Successive substitutions in a minibinder against an L,D-TPase catalytic domain-containing protein

The target is an L,D-TPase catalytic domain-containing protein from Verrucomicrobiota.

Target sequence: MDELPKKIVSVCNELKVRPTQHLIYVSIARQRLYLFNGGKLEKEYAASTSRNPPSCVEGSLGTPTGLHKIDGKIGGGEPLGTVFRGRKPCGTVGDQPPEERAKNLITTRIMRLRGLEDGKNSGGNLDTYARFVYIHGTNREDRLGTPDSHGCVLLSNSGVAELFDLVEDNSIVFISED

Starting binder sequence: VSDNITDEDIPYLVHEVQRAARRRAARAARRGLDPDGPGGFNPLRDPDYAYFRANADRMSPKDMAELLDRTLRRILQ

Nothing here rests on binding measurements; every structure and outcome is a prediction.

1. With D7E, Y49T and M59I, the binder ranks far worse than the starting design, which remains the baseline. Originally, Asp7 in helix 1 hydrogen-bonds to the backbone of target Gly86, Tyr49 in helix 2 hydrogen-bonds to target Glu58, and loop residue Met59 only grazes the target. The variant cannot be placed reliably. Threonine is probably too short to reach Glu58, but the three effects cannot be separated.

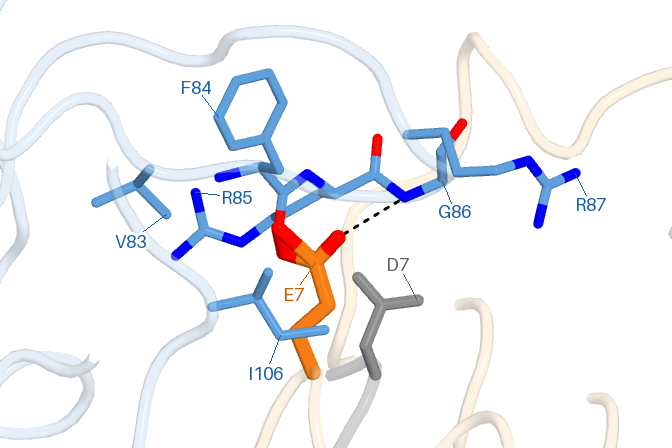
D7E near target Arg85, Gly86 and Ile106, with the old side chain in gray, the new in orange and target residues in blue. Here and below, any dashes link polar atoms that lie close in one sampled model; a bond that most other predictions lack is treated as absent in the text.

2. Combining P11F, A56S and D57R makes the modelled interface deteriorate sharply. Pro11 in helix 1 has little contact to lose, but loop residues Ala56 and Asp57 hydrogen-bond through their backbones to target Arg87, and Asp57 forms a salt bridge with target Arg112. The variant yields no dependable complex. Repulsion between the new arginine and Arg112 is one plausible cause.

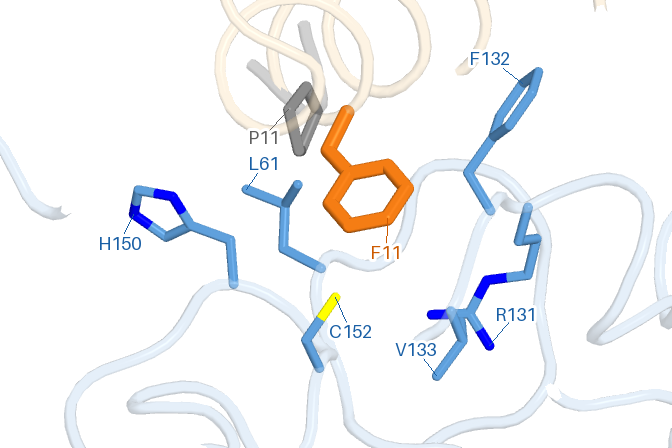
P11F with target Leu61, Phe132 and His150.

3. E8Y, in helix 1, ranks lower than the baseline. Glu8 rests against target Asn104, and the tyrosine extends this contact to target Ser149 and His150. Meanwhile, binder Tyr12 loses both its hydrogen bond and its packing with His150. The bulky ring may compete with its neighbor one helical turn away, so that touching more of the target brings no net benefit.

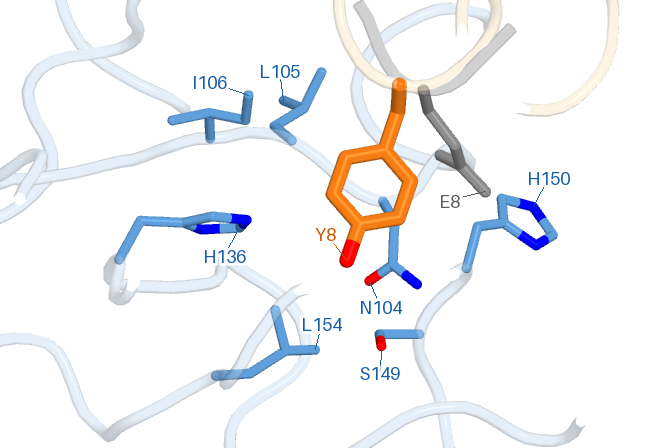
E8Y beside target Asn104, Ser149 and His150.

4. The helix 1 substitutions D7I, Q18H and R22N together rank worse. Ile7 lies against target Phe132, giving up the aspartate's hydrogen bond to Gly86 and its packing with Arg85 and Ile106. His18 retains little of the glutamine's contact with target Gly59, and position 22 has no lasting contact in either form. Binder Asn4 and Asp9 also release target Lys103. Losing a polar anchor at position 7 may contribute, although it is not tested separately.

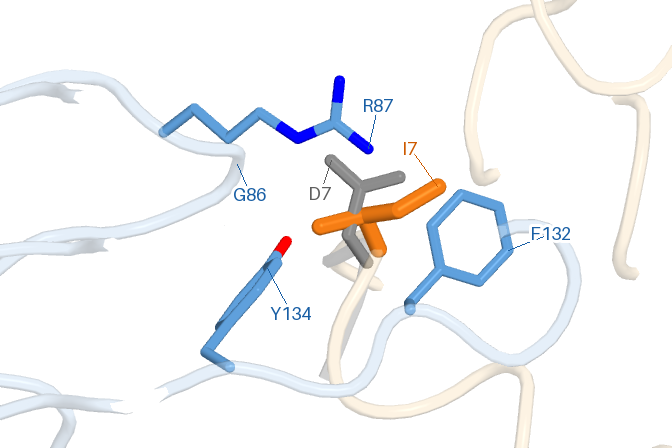
D7I near target Gly86, Phe132 and Tyr134, with the old binder superimposed on the new pose.

5. P61L, in helix 3, improves the modelled interface and is carried into the new baseline. Pro61 contacts target Gly86, whereas leucine also reaches Arg85. Its longer nonpolar side chain presumably covers this stretch more fully, since even arginine offers a hydrocarbon stem for packing. Elsewhere, binder His15 gains packing with target Gly59, while binder Asp9 and Leu44 lose their respective contacts with target Lys103 and Gly124.

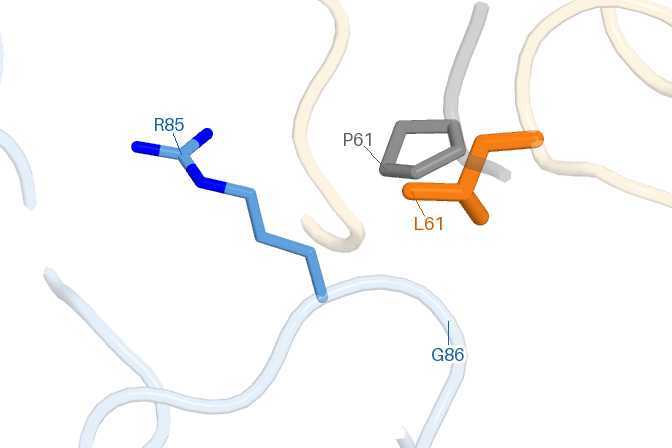
P61L alongside target Arg85 and Gly86.

6. A29I leaves the ranking essentially unchanged and is not retained. Neither alanine nor isoleucine at this helix 1 position makes persistent contact with the target, so the added hydrophobic bulk apparently has no partner across the interface.

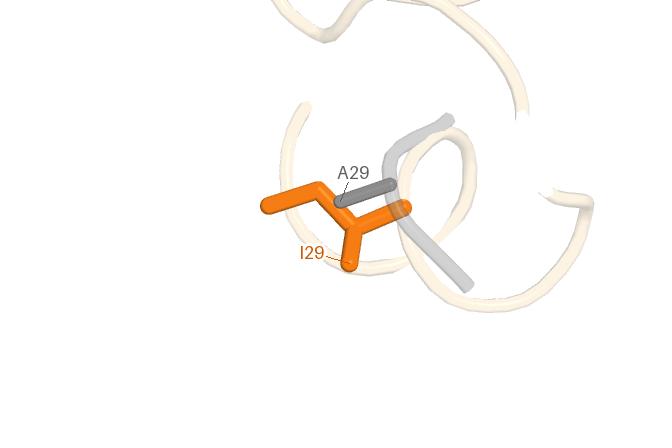
A29I, with no target residue near enough to be drawn.

7. A variant carrying D7L, E8K and R53Y ranks far lower. In the baseline, Asp7 hydrogen-bonds to target Gly86 and Glu8 lies against target His150. Arg53, in helix 2, forms a salt bridge with target Glu58 and a hydrogen bond to the backbone of target Gly124. No trustworthy arrangement emerges for the variant. Tyrosine cannot replace the charge pair, nor leucine the side-chain hydrogen bond, and either loss could matter, as could the charge reversal at position 8.

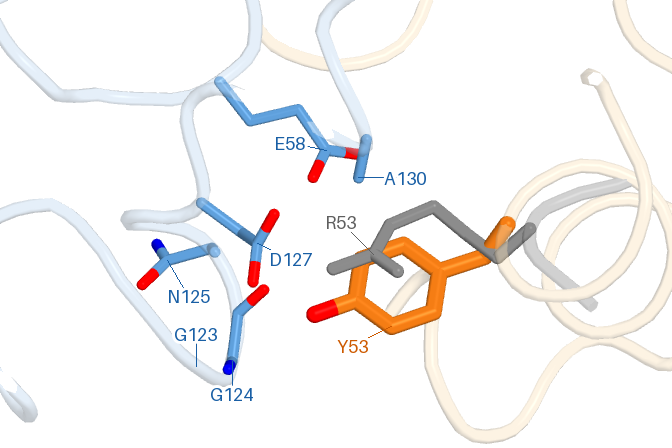
R53Y near target Glu58 and Gly124, with the variant superimposed on the earlier design's pose.

8. L44Y ranks higher and joins P61L in the baseline. Leucine at this loop position has no stable contact with the target, whereas tyrosine packs against target Glu58 and Asn125 and hydrogen-bonds to Glu58. The longer, flat side chain seems to span a gap that leucine leaves open, adding to the patch already held by binder Tyr49 and Arg53.

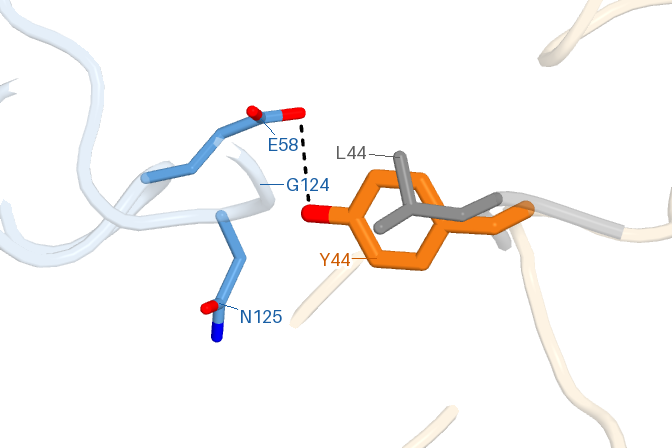
L44Y with target Glu58, Gly124 and Asn125.

9. With E8D, the design ranks about level with the baseline, and Glu8 stays. The glutamate now only brushes target Asn104 and His150, while the shorter aspartate hydrogen-bonds to His150 and rests against it. Either acid appears acceptable here, and the additional bond brings no clear advantage.

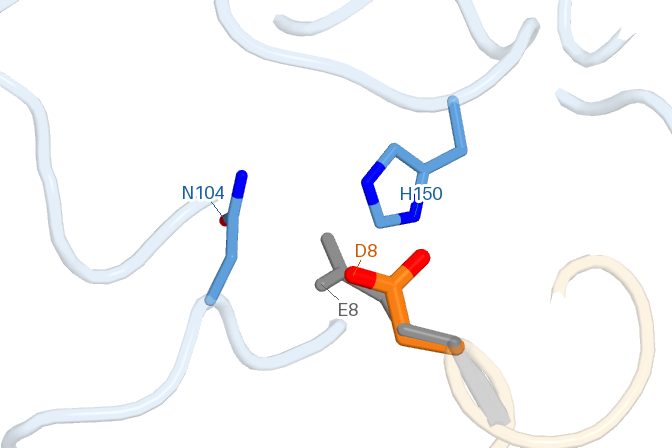
E8D beside target Asn104 and His150.

10. N4Y, in the loop before helix 1, makes no appreciable difference to the ranking and is not adopted in this trial. The backbone hydrogen bond at this position moves from target Lys103 to Arg85, and the ring settles against target Arg85, Pro97 and Glu100. Binder Asp7 gains a salt bridge with target Arg87, but binder Tyr44 and Asp57 lose their hydrogen bonds to target Glu58 and Arg87, respectively. These gains and losses may cancel.

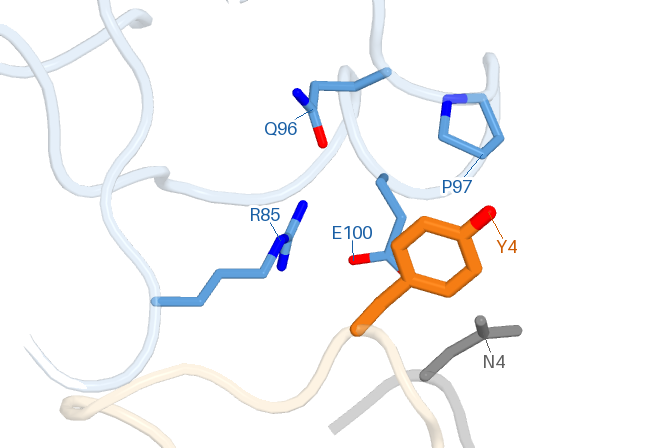
N4Y among target Arg85, Gln96, Pro97 and Glu100.

11. Under N4D, H15Q and A21L, the modelled interface deteriorates greatly. In helix 1, Gln15 preserves the histidine's contacts with target Gly59 and Leu61, and position 21 stays out of the interface. Asp4, however, loses the backbone bond to target Lys103 and brings a negative charge close to target Glu100. Binder Tyr44 also disengages from target Glu58. Repulsion at position 4 is a likely contributor, though it is not isolated.

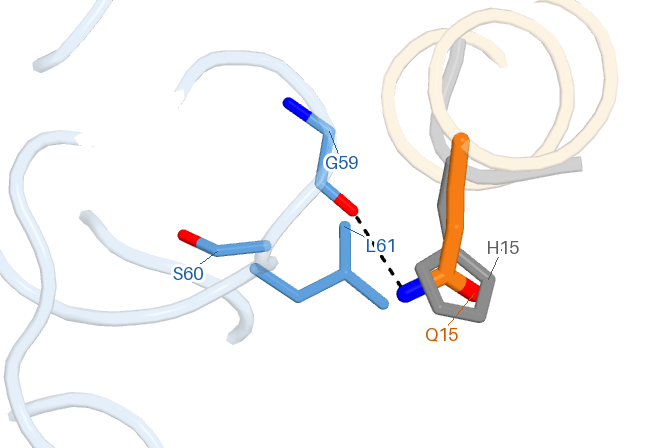
H15Q with target Gly59, Ser60 and Leu61.

12. Y49F ranks worse, so the baseline keeps its tyrosine. Removing the hydroxyl abolishes the hydrogen bond from this helix 2 position to target Glu58, and the remaining ring scarcely reaches that residue. Binder Gln18 picks up a hydrogen bond to Glu58, evidently without making up the difference. Because only the hydroxyl is removed, the result suggests that Tyr49 serves mainly as a donor to the carboxylate.

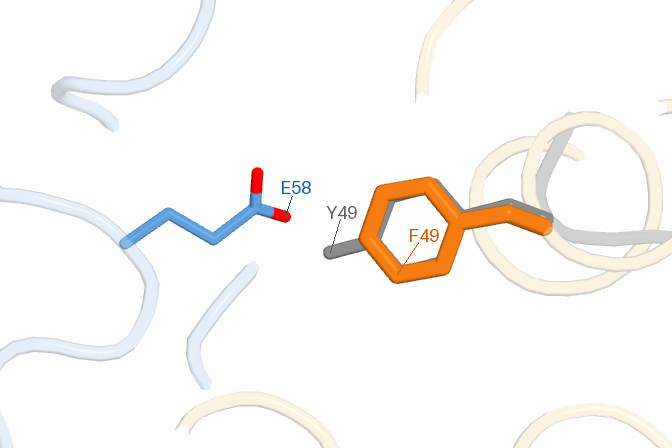
Y49F next to target Glu58.

13. Y44F ranks on a par with the baseline and is not kept. Phenylalanine loses the hydrogen bond to target Glu58 but still lies against Glu58 and Asn125, while binder Glu8 and Tyr12 gain hydrogen bonds to target His150. In contrast to position 49, the ring appears to be the useful part here, although the new bonds could mask a small cost.

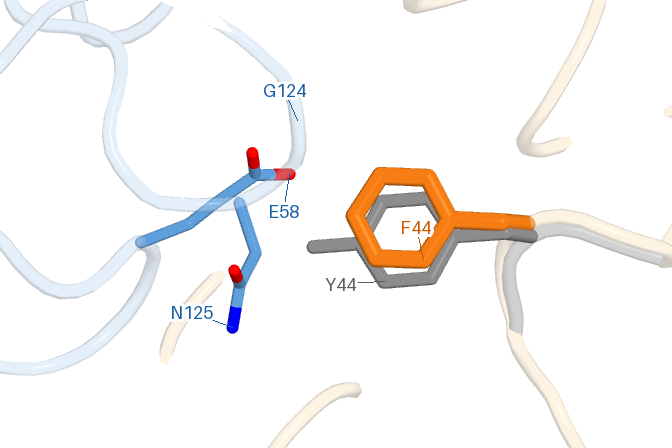
Y44F near target Glu58, Gly124 and Asn125.

14. Together, N4Y, P11M and F52Y rank better, and all three enter the baseline. Tyr4 again exchanges target Lys103 for Arg85, Pro97 and Glu100. Met11 in helix 1 skims target Leu61, as proline does, and also Arg131, His150 and Gly151. Tyr52 in helix 2 lightly touches target Ala130 and Phe132, where phenylalanine has no regular partner. Binder Asp7 and Glu8 gain hydrogen bonds to target Tyr134 and His150, respectively. Since N4Y alone is neutral, the improvement seems to need at least one of the other substitutions, but their faint contacts do not reveal which.

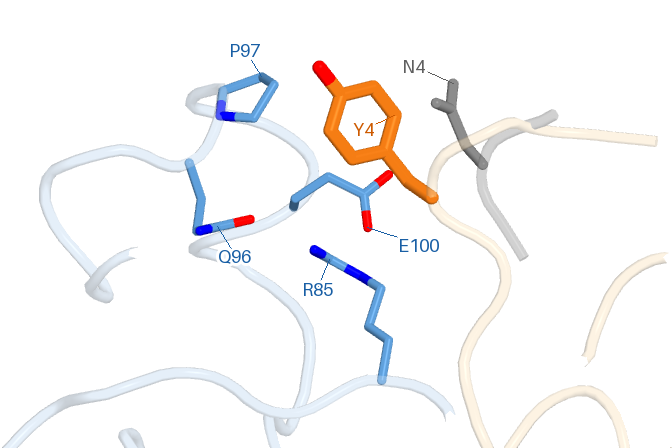
N4Y with target Arg85, Gln96, Pro97 and Glu100.

15. Introducing Y4A, V14I and R53E gives a design that ranks far lower. Its position on the target is uncertain, so only the old contacts can guide interpretation. Alanine removes the ring lying against target Arg85, Pro97 and Glu100, while Val14 in helix 1 is marginal to the interface. R53E replaces the positive partner of target Glu58 with a like charge. As in trial 7, the result is consistent with a need for Arg53 without establishing it.

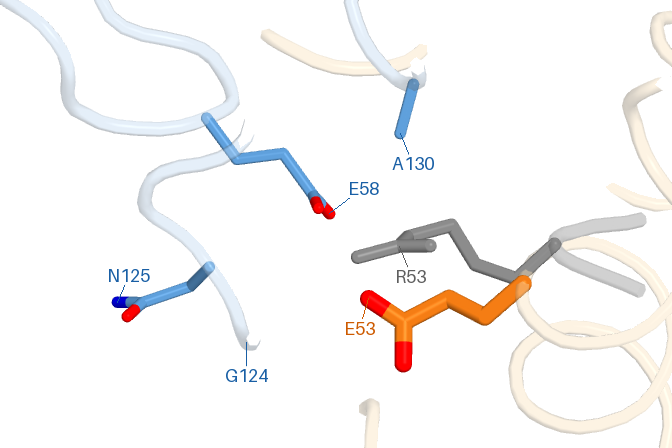
R53E beside target Glu58, Gly124 and Asn125.

16. H15T has little effect on the ranking, and His15 remains. Threonine preserves the hydrogen bond to the backbone of target Gly59 and the packing there, but no longer reaches target Leu61. Among other shifts, binder Tyr12 gains contact with target His150 and binder Asp7 loses its bond to target Tyr134. A smaller polar side chain thus appears sufficient at this position.

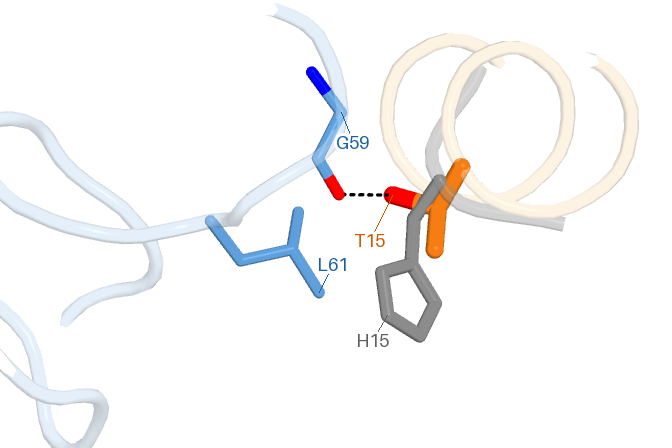
H15T alongside target Gly59 and Leu61.

17. D7E on its own ranks much like the baseline, which keeps Asp7. Glutamate maintains the hydrogen bonds to target Gly86 and Tyr134 and the packing with Ile106. It adds a bond to the backbone of target Arg87 and packing with Phe132 and Tyr134, and binder Met11 also gains contacts. The site seems to accept a carboxylate at either length. This points toward the other substitutions as the cause in trial 1, although the baseline has since changed.

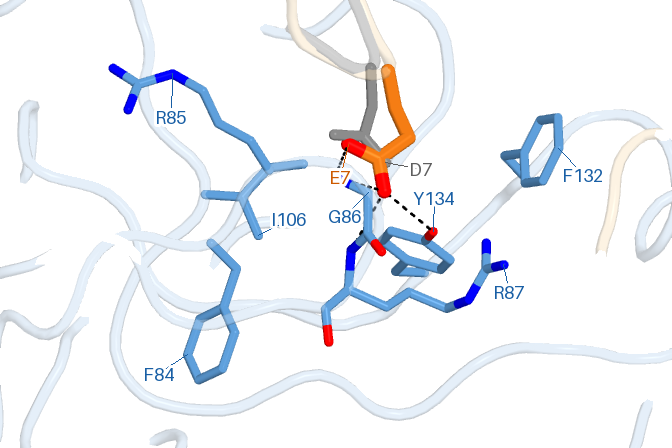
D7E among target Gly86, Arg87, Ile106, Phe132 and Tyr134.

18. With Y12D, V14F and L61F, the modelled interface deteriorates severely, and the baseline stands. Beforehand, binder Tyr12 in helix 1 rests on target Leu61, binder Val14 grazes target Glu58 and Gly59, and the binder's own Leu61 covers target Arg85 and Gly86. The variant has no reliably predicted placement. Aspartate is a poor partner for a leucine, and the phenylalanines may be too bulky, but the cause is unresolved.

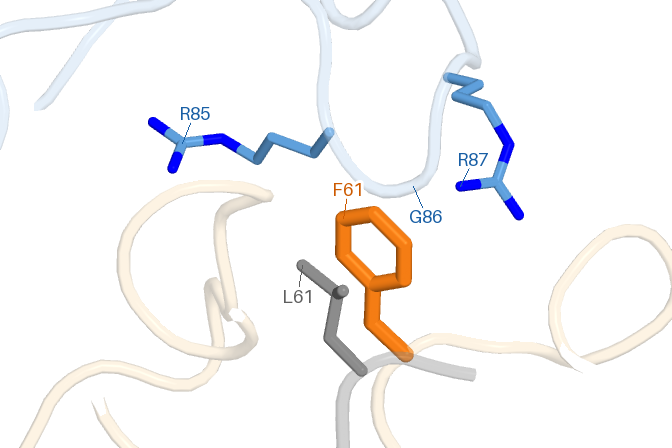
Binder substitution L61F with target Arg85, Gly86 and Arg87.

The best design overall comes from trial 14 and carries N4Y, P11M, L44Y, F52Y and P61L. It ranks far higher than the starting design, and its interface is predicted with confidence.

Final binder sequence: VSDYITDEDIMYLVHEVQRAARRRAARAARRGLDPDGPGGFNPYRDPDYAYYRANADRMSLKDMAELLDRTLRRILQ

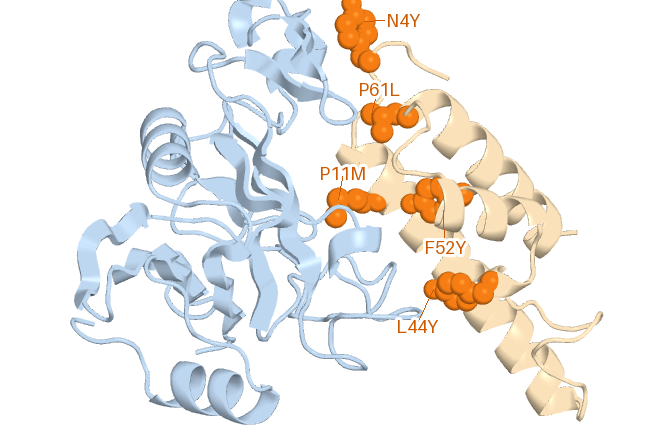
The whole final complex, with the target in pale blue, the binder in pale orange and side chains that differ from the start as orange spheres.

The predictions favor a binder that surrounds target Glu58 with a tyrosine hydroxyl at position 49, an aromatic ring at 44 and, on less direct evidence, arginine at 53. Along target Arg85 and Gly86, they favor leucine over proline at binder position 61 and accept either acid at 7. Binder Tyr4 adds packing nearby, but ranks higher only in the company of Met11 and Tyr52. Supporting positions call for an acid at 8 near target His150, a hydrogen-bonding side chain at 15 for target Gly59, and probably aspartate at 57 opposite target Arg112. Nonpolar contact comes from binder Tyr12 against target Leu61, and from binder Ala56 and Met64 against target Phe132.

The predictions disfavor tyrosine at position 8 and removal of the hydroxyl at 49. On the evidence of combined substitutions only, they also argue against a nonpolar residue at 7 and against like charges facing target Glu58, Glu100 or Arg112.